The target is a UEV domain-containing protein from Ixodidae.

Target sequence: MPQSLDQYLSSLLTKYHYADQAKKDITNALQHYRNLSPTSAQFVFNDGTKKELFCLDGTIPVTYKGATYNIPVCIWLLDTHPYNSPMCYVKPTAYMQIKVSRHVDQTGRVFLPYLHEWNPASSDLLGLIQVMIIVFGETPPVFSKPQEDGSPAYPPRATTGGVSSALPCH

Starting binder sequence: MSEEFIERLIILAKRYGASSGFGRRLEELMKNRDNLTEEAIKEALKEDKERNPRLYRILYHALLYYFRDYYQ

All structures and binding outcomes described here were predicted from models of the binder with its target, and none was measured.

## Trial 1: L9N

The edit L9N replaced a leucine in the binder's first helix that rested against target I134. Predicted binding by the variant trailed that of the reference, the best design so far and at this point the starting binder. No reliable bound arrangement emerged. Asparagine is polar, and was probably a poor substitute for leucine beside a hydrophobic side chain.

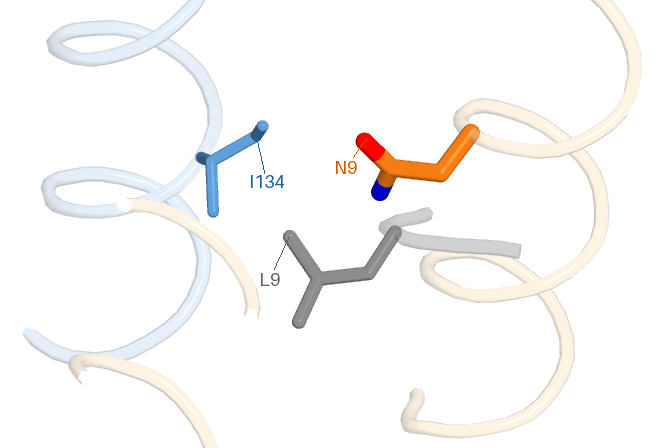
The L9N edit beside target I134, with the old side chain in gray, the new one in orange and target residues in blue. Here and below, any dashes link polar atoms that lie close in one sampled model; the description keeps to bonds found in a majority of the models.

## Trial 2: R8G

Binder R8, also in the first helix, hydrogen-bonded to the backbone of target T63 and lay against I134 and G137. Carrying R8G, the design was predicted to be a weaker binder than the reference. Its placement on the target was uncertain. Glycine removes the side chain and tends to destabilize helices, and either effect could have contributed.

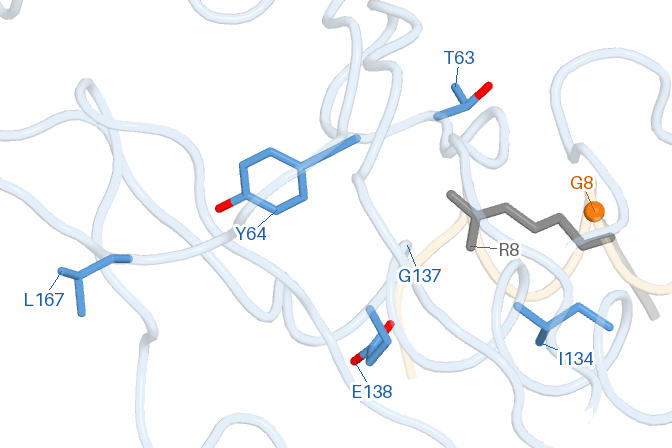
The R8G edit with target T63, I134, G137 and E138.

## Trial 3: Y16R

Binder Y16, further along the same helix, formed a hydrogen bond with target Q130. The edit Y16R gave a large gain in predicted affinity and became part of the reference.

Arginine kept the bond to Q130 while other contacts rearranged. Binder R8 moved its backbone hydrogen bond from target T63 to I134, and binder L12 took over from L9 against I134. Binder R54 also reached the backbone of target A121. A flexible hydrogen-bond donor may have let the helix settle better than a rigid ring did, although the contacts do not fully explain so large a gain.

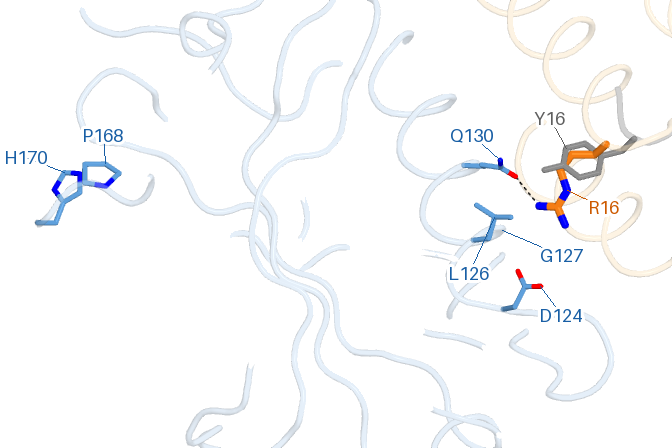
The Y16R edit with target D124, L126, G127 and Q130.

## Trial 4: R8I and Y71T

Binder R8 now bonded to the backbone of target I134 and touched G137, while binder Y71, in the terminal loop, lay against target R102. Following R8I and Y71T, the modeled complex was far less stable and had no dependable geometry. Isoleucine cannot form arginine's side-chain hydrogen bonds, and threonine offers less surface than tyrosine. Either edit could have been responsible.

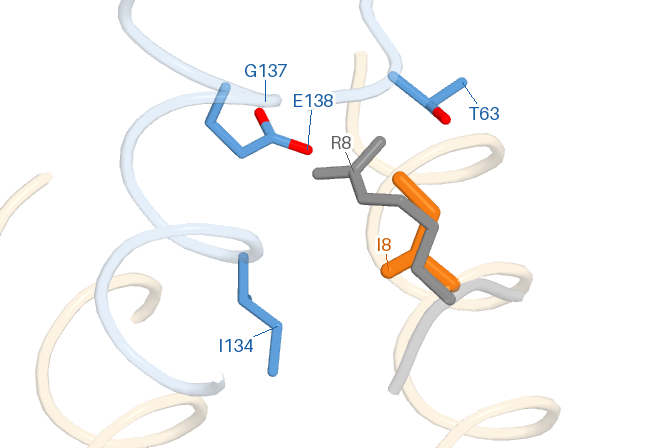
The R8I edit with target T63, I134, G137 and E138.

## Trial 5: H61Y

Binder H61, in the fourth helix, sat against target P113 and Y114 and hydrogen-bonded to E117. With H61Y, the complex was predicted to hold about as well as before, and the edit was not kept. Tyrosine touched the same target residues but made no hydrogen bond to E117. The larger ring may have made up in packing for the lost bond.

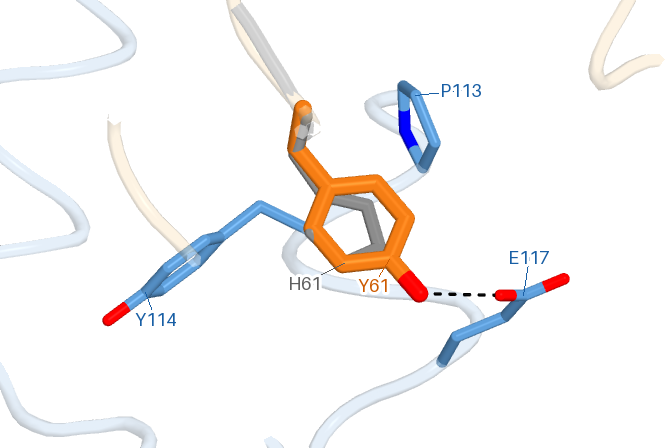
The H61Y edit with target P113, Y114 and E117.

## Trial 6: Y66W and Y70H

In the fourth helix, binder Y66 leaned on target E138 and hydrogen-bonded to it, and binder Y70 contacted target P113 and H116. Predicted binding by the variant with Y66W and Y70H fell below that of the reference. Both new rings only grazed E138, and binder S2 lost a backbone hydrogen bond to that glutamate. Poorer contact around E138 was a plausible cause, as was the loss of the packing by Y70.

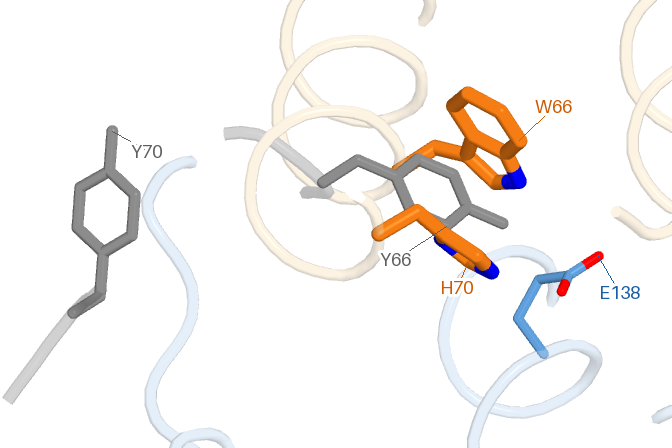
The Y66W and Y70H edits near target E138, with the old binder superimposed on the new model.

## Trial 7: R8K and H61V

Binder R8 engaged target I134 and G137, and binder H61 engaged target P113, Y114 and E117. Carrying R8K and H61V, the design was expected to bind far more weakly than the reference.

Lysine bonded to the backbone of target T63 instead of I134, and valine touched only Y114. Binder L12 also drew away from target I134. Valine was probably too small to cover the surface that a ring had spanned, but lysine may equally have failed to stand in for arginine despite sharing its charge.

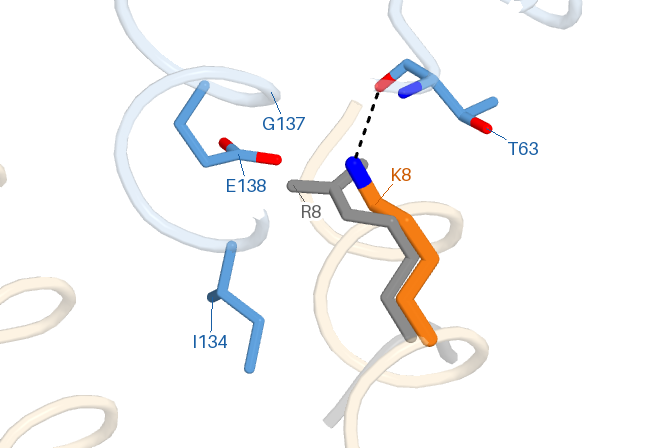
The R8K edit with target T63, I134, G137 and E138.

## Trial 8: I58V

Binder I58, in the fourth helix, fitted against G127 and V131 of a target helix. The edit I58V brought a gain in predicted affinity and was carried forward alongside Y16R.

Valine kept the same partners. Binder R16 now lay against target L126, and binder R54 added contacts with target P120 and D124, although binder S2 and R8 gave up hydrogen bonds. Removing a methyl group may have let the helices sit more snugly, since a glycine such as G127 allows a close approach.

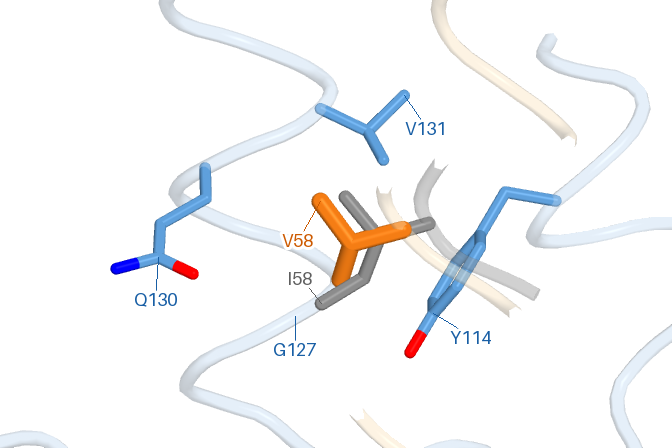
The I58V edit with target Y114, G127, Q130 and V131.

## Trial 9: P53R

Binder P53, near the start of the fourth helix, only brushed target S122. Following P53R, the modeled complex was about equally stable, and the reference was retained. Arginine made no more of S122 than proline had. The position seemed too peripheral for the added charge to find a partner.

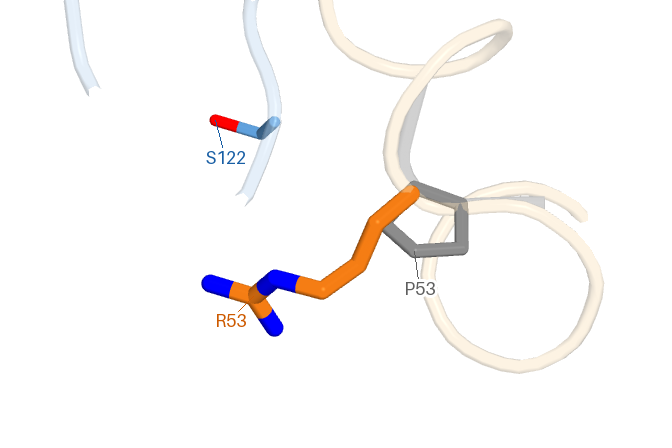
The P53R edit beside target S122.

## Trial 10: L12M and R16L

Binder L12 rested on target Q130, while binder R16 hydrogen-bonded to Q130 and lay along L126. With L12M and R16L together, the predicted complex weakened greatly.

The binder shifted on the target. Methionine met I134, leucine scarcely reached Q130, and binder R54 lost its bonds to the backbone of target P120 and A121. Leucine's inability to hydrogen-bond to Q130 was a likely factor, though this trial did not separate it from the effect of methionine.

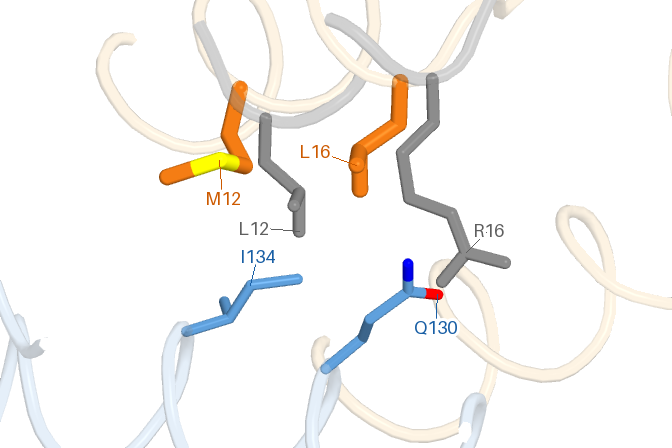
The L12M and R16L edits with target Q130 and I134, with the old binder superimposed on the new model.

## Trial 11: R54K and Y65F

Binder R54 bonded to the backbone of target P120, A121 and S123, touched S122 and formed a salt bridge with D124. Binder Y65 lay against target V135 and E138 and hydrogen-bonded to T139. Predicted binding by the variant with R54K and Y65F resembled that of the reference, and neither edit was kept.

Lysine preserved the salt bridge without the backbone bonds. Phenylalanine lost the bond to T139 but kept the packing and added target H103. The charge and the ring apparently mattered more than those hydrogen bonds.

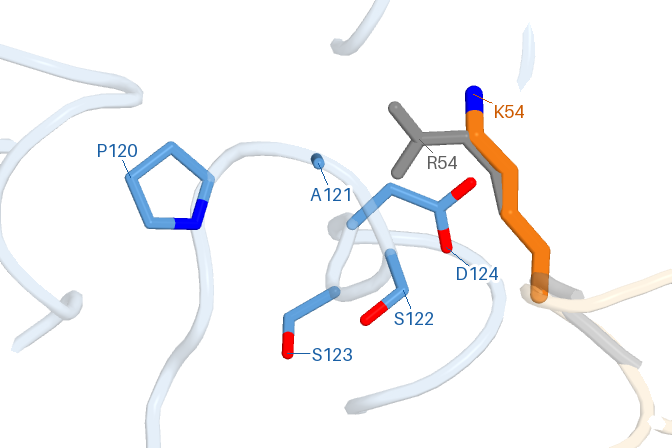
The R54K edit beside the target loop from P120 to D124.

## Trial 12: F5I and A62K

Binder F5, in the first helix, covered target I134 and E138, and binder A62 met I134 from the fourth helix. Carrying F5I and A62K, the design was predicted to be a much weaker binder than the reference. No convincing bound structure was obtained. The pair removed an aromatic ring and put a long, charged side chain where a methyl group had fitted. Either change could have spoiled the hydrophobic packing around I134.

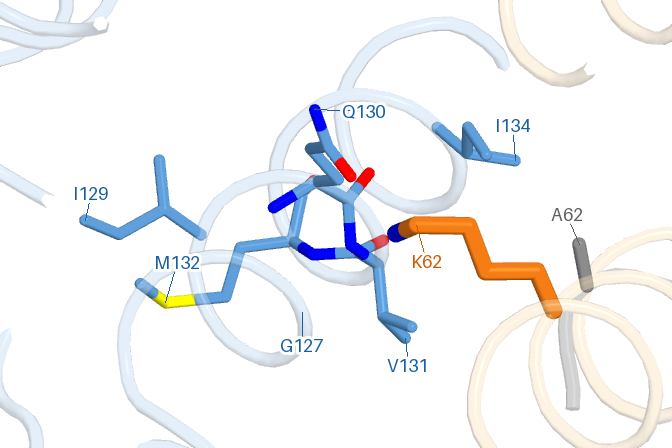
The A62K edit near target Q130, V131 and I134, with the variant superimposed on the reference model.

## Trial 13: R57N

Binder R57 lay against target Y114, S122 and S123 and hydrogen-bonded to S123 and the backbone of E117. The edit R57N left predicted affinity about level and was not adopted. Asparagine still touched Y114 and bonded to S123, and it found the backbone of S122 in place of that of E117. This site seemed to accept a neutral polar group as readily as a charged one.

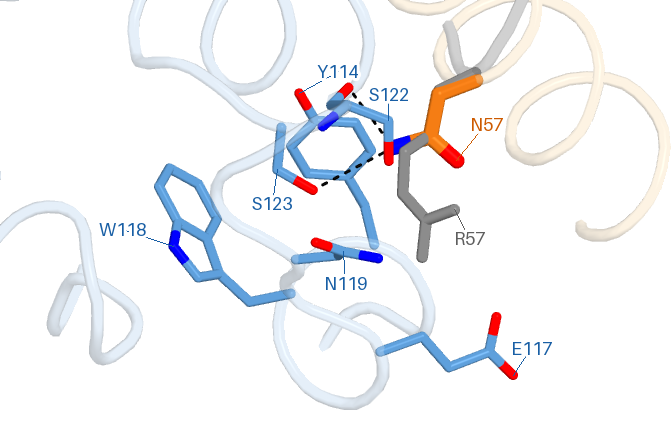
The R57N edit with target Y114, E117, S122 and S123.

## Trial 14: E4Y and R54Y

Binder E4 touched target K65 and bonded to the backbone of K65 and G66, while binder R54 held the target loop ending at D124. Following E4Y and R54Y, the modeled complex was much less stable.

Y4 still touched K65 but made no hydrogen bonds. Y54 lay along the loop and bonded to the backbone of A121, but could not form a salt bridge with D124. Packing apparently did not compensate for the lost polar interactions, though the share of each edit remained unknown.

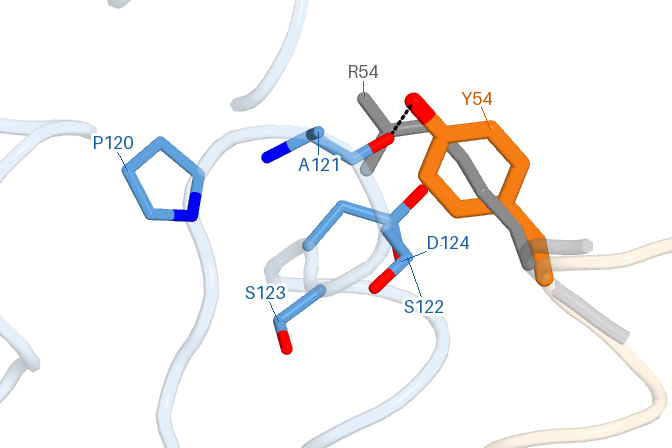
The R54Y edit beside the target loop from P120 to D124.

## Trial 15: R54D

The edit R54D reversed the charge of the binder arginine that paired with target D124 and bonded to the neighboring backbone. Owing to this edit, the predicted complex weakened sharply. Aspartate still touched target S122 but brought its negative charge close to D124, and binder R57 lost its packing against target Y114 and S123. Repulsion in place of a salt bridge was the likely cause.

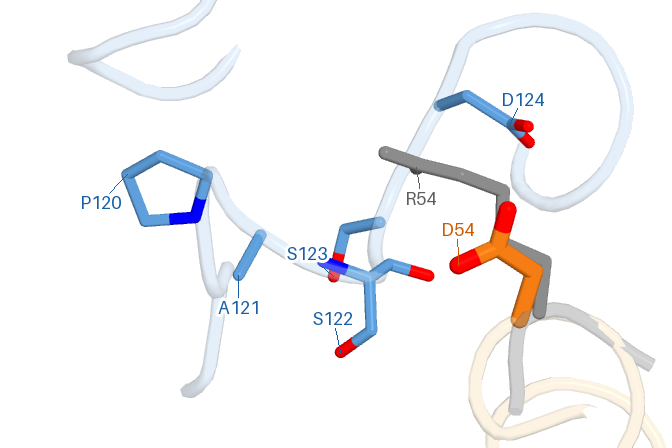
The R54D edit with target P120, A121, S122, S123 and D124.

## Trial 16: R54K

Here R54K alone replaced the binder arginine that held target D124 and the adjoining backbone. Predicted binding by the variant was close to that of the reference, which kept its arginine. Lysine again retained the salt bridge and gave up the backbone bonds. Set beside R54D, this suggested that positive charge was the main requirement at this position. It also implied that Y65F had been roughly neutral in trial 11.

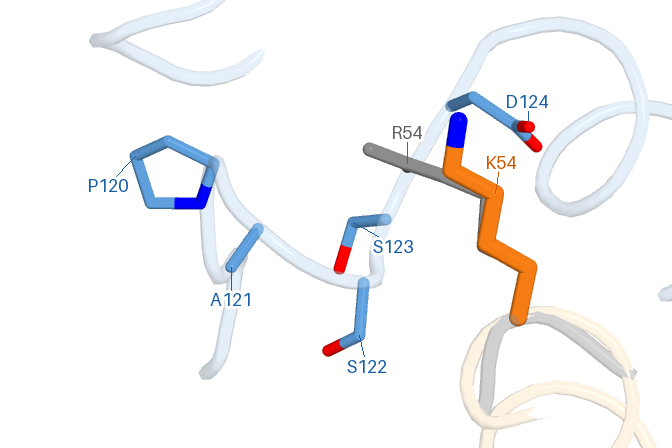
The R54K edit with target P120, A121, S122, S123 and D124.

## Trial 17: L9F and L12M

Binder L9 now made only glancing contact with target I134, and binder L12 rested on target Q130. Carrying L9F and L12M, the design was expected to bind more weakly than the reference. Phenylalanine reached I134 and methionine stayed against Q130, so the contacts did not explain the loss. The bulkier ring may have disturbed the binder's own packing, or methionine's flexibility may have carried a cost.

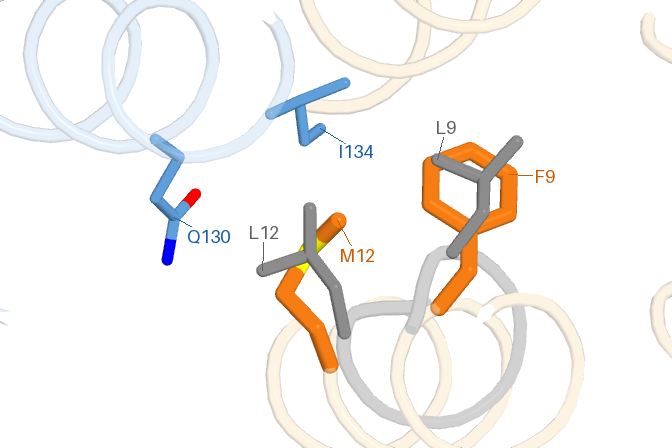
The L9F and L12M edits with target Q130 and I134.

## Trial 18: H61Y and D69K

Binder H61 lay against target P113 and Y114, whereas binder D69, late in the fourth helix, had no consistent partner on the target. Together, H61Y and D69K gave a gain in predicted affinity, and the variant became the reference.

Tyrosine covered P113, Y114 and E117, and this time hydrogen-bonded to E117. Lysine bonded to target T139 and the backbone of E138, while binder Y70 gained a bond to E138. Replacing an acid with a base plausibly suited the surroundings of that glutamate. H61Y alone had made little difference in trial 5, but that was before I58V, so the gain could not be assigned to D69K alone.

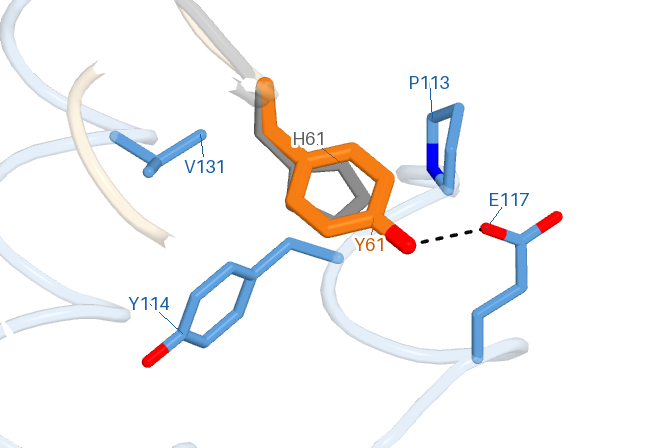
The H61Y edit with target P113, Y114, E117 and V131.

## What the predictions favored

The best design overall carried Y16R, I58V, H61Y and D69K. It was predicted to bind far better than the starting binder, and its interface was modeled with confidence.

Final binder sequence: MSEEFIERLIILAKRRGASSGFGRRLEELMKNRDNLTEEAIKEALKEDKERNPRLYRVLYYALLYYFRKYYQ

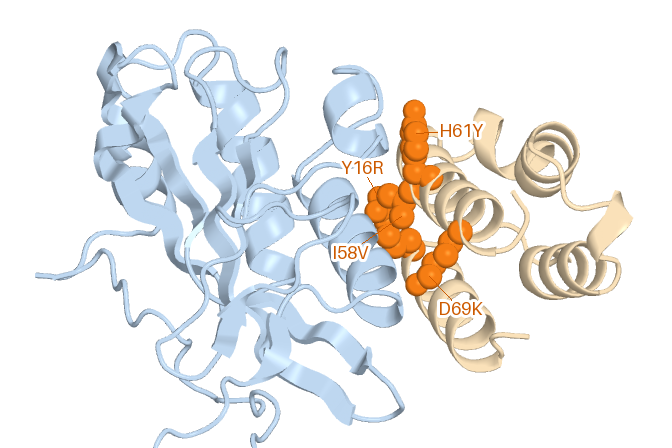
The final complex, with the target in pale blue, the binder in pale orange and side chains that differ from the start as orange spheres.

The predictions favored a closely fitted hydrophobic center against the target helix bearing G127, V131 and I134. Binder F5, L12 and A62 surrounded I134, and valine at binder position 58 suited G127 and V131 better than isoleucine. Rings at binder positions 61 and 65 extended this surface, the first over target P113 and Y114 and the second over V135 and E138.

Around that center, the models favored basic side chains: arginine at binder position 16 for target Q130, arginine or lysine at 54 for target D124, and arginine at 8 near target G137 and E138. Lysine at 69, tested together with tyrosine at 61, added hydrogen bonds at target E138 and T139. Binder position 57 accepted arginine or asparagine, and position 53 appeared to matter little.

The clearest things to avoid, by these predictions, were an acid at binder position 54, glycine at 8 and asparagine at 9. Paired edits also argued, less directly, against removing the rings at 5 and 61, crowding 62, or giving up the hydrogen-bonding side chains at 4 and 16.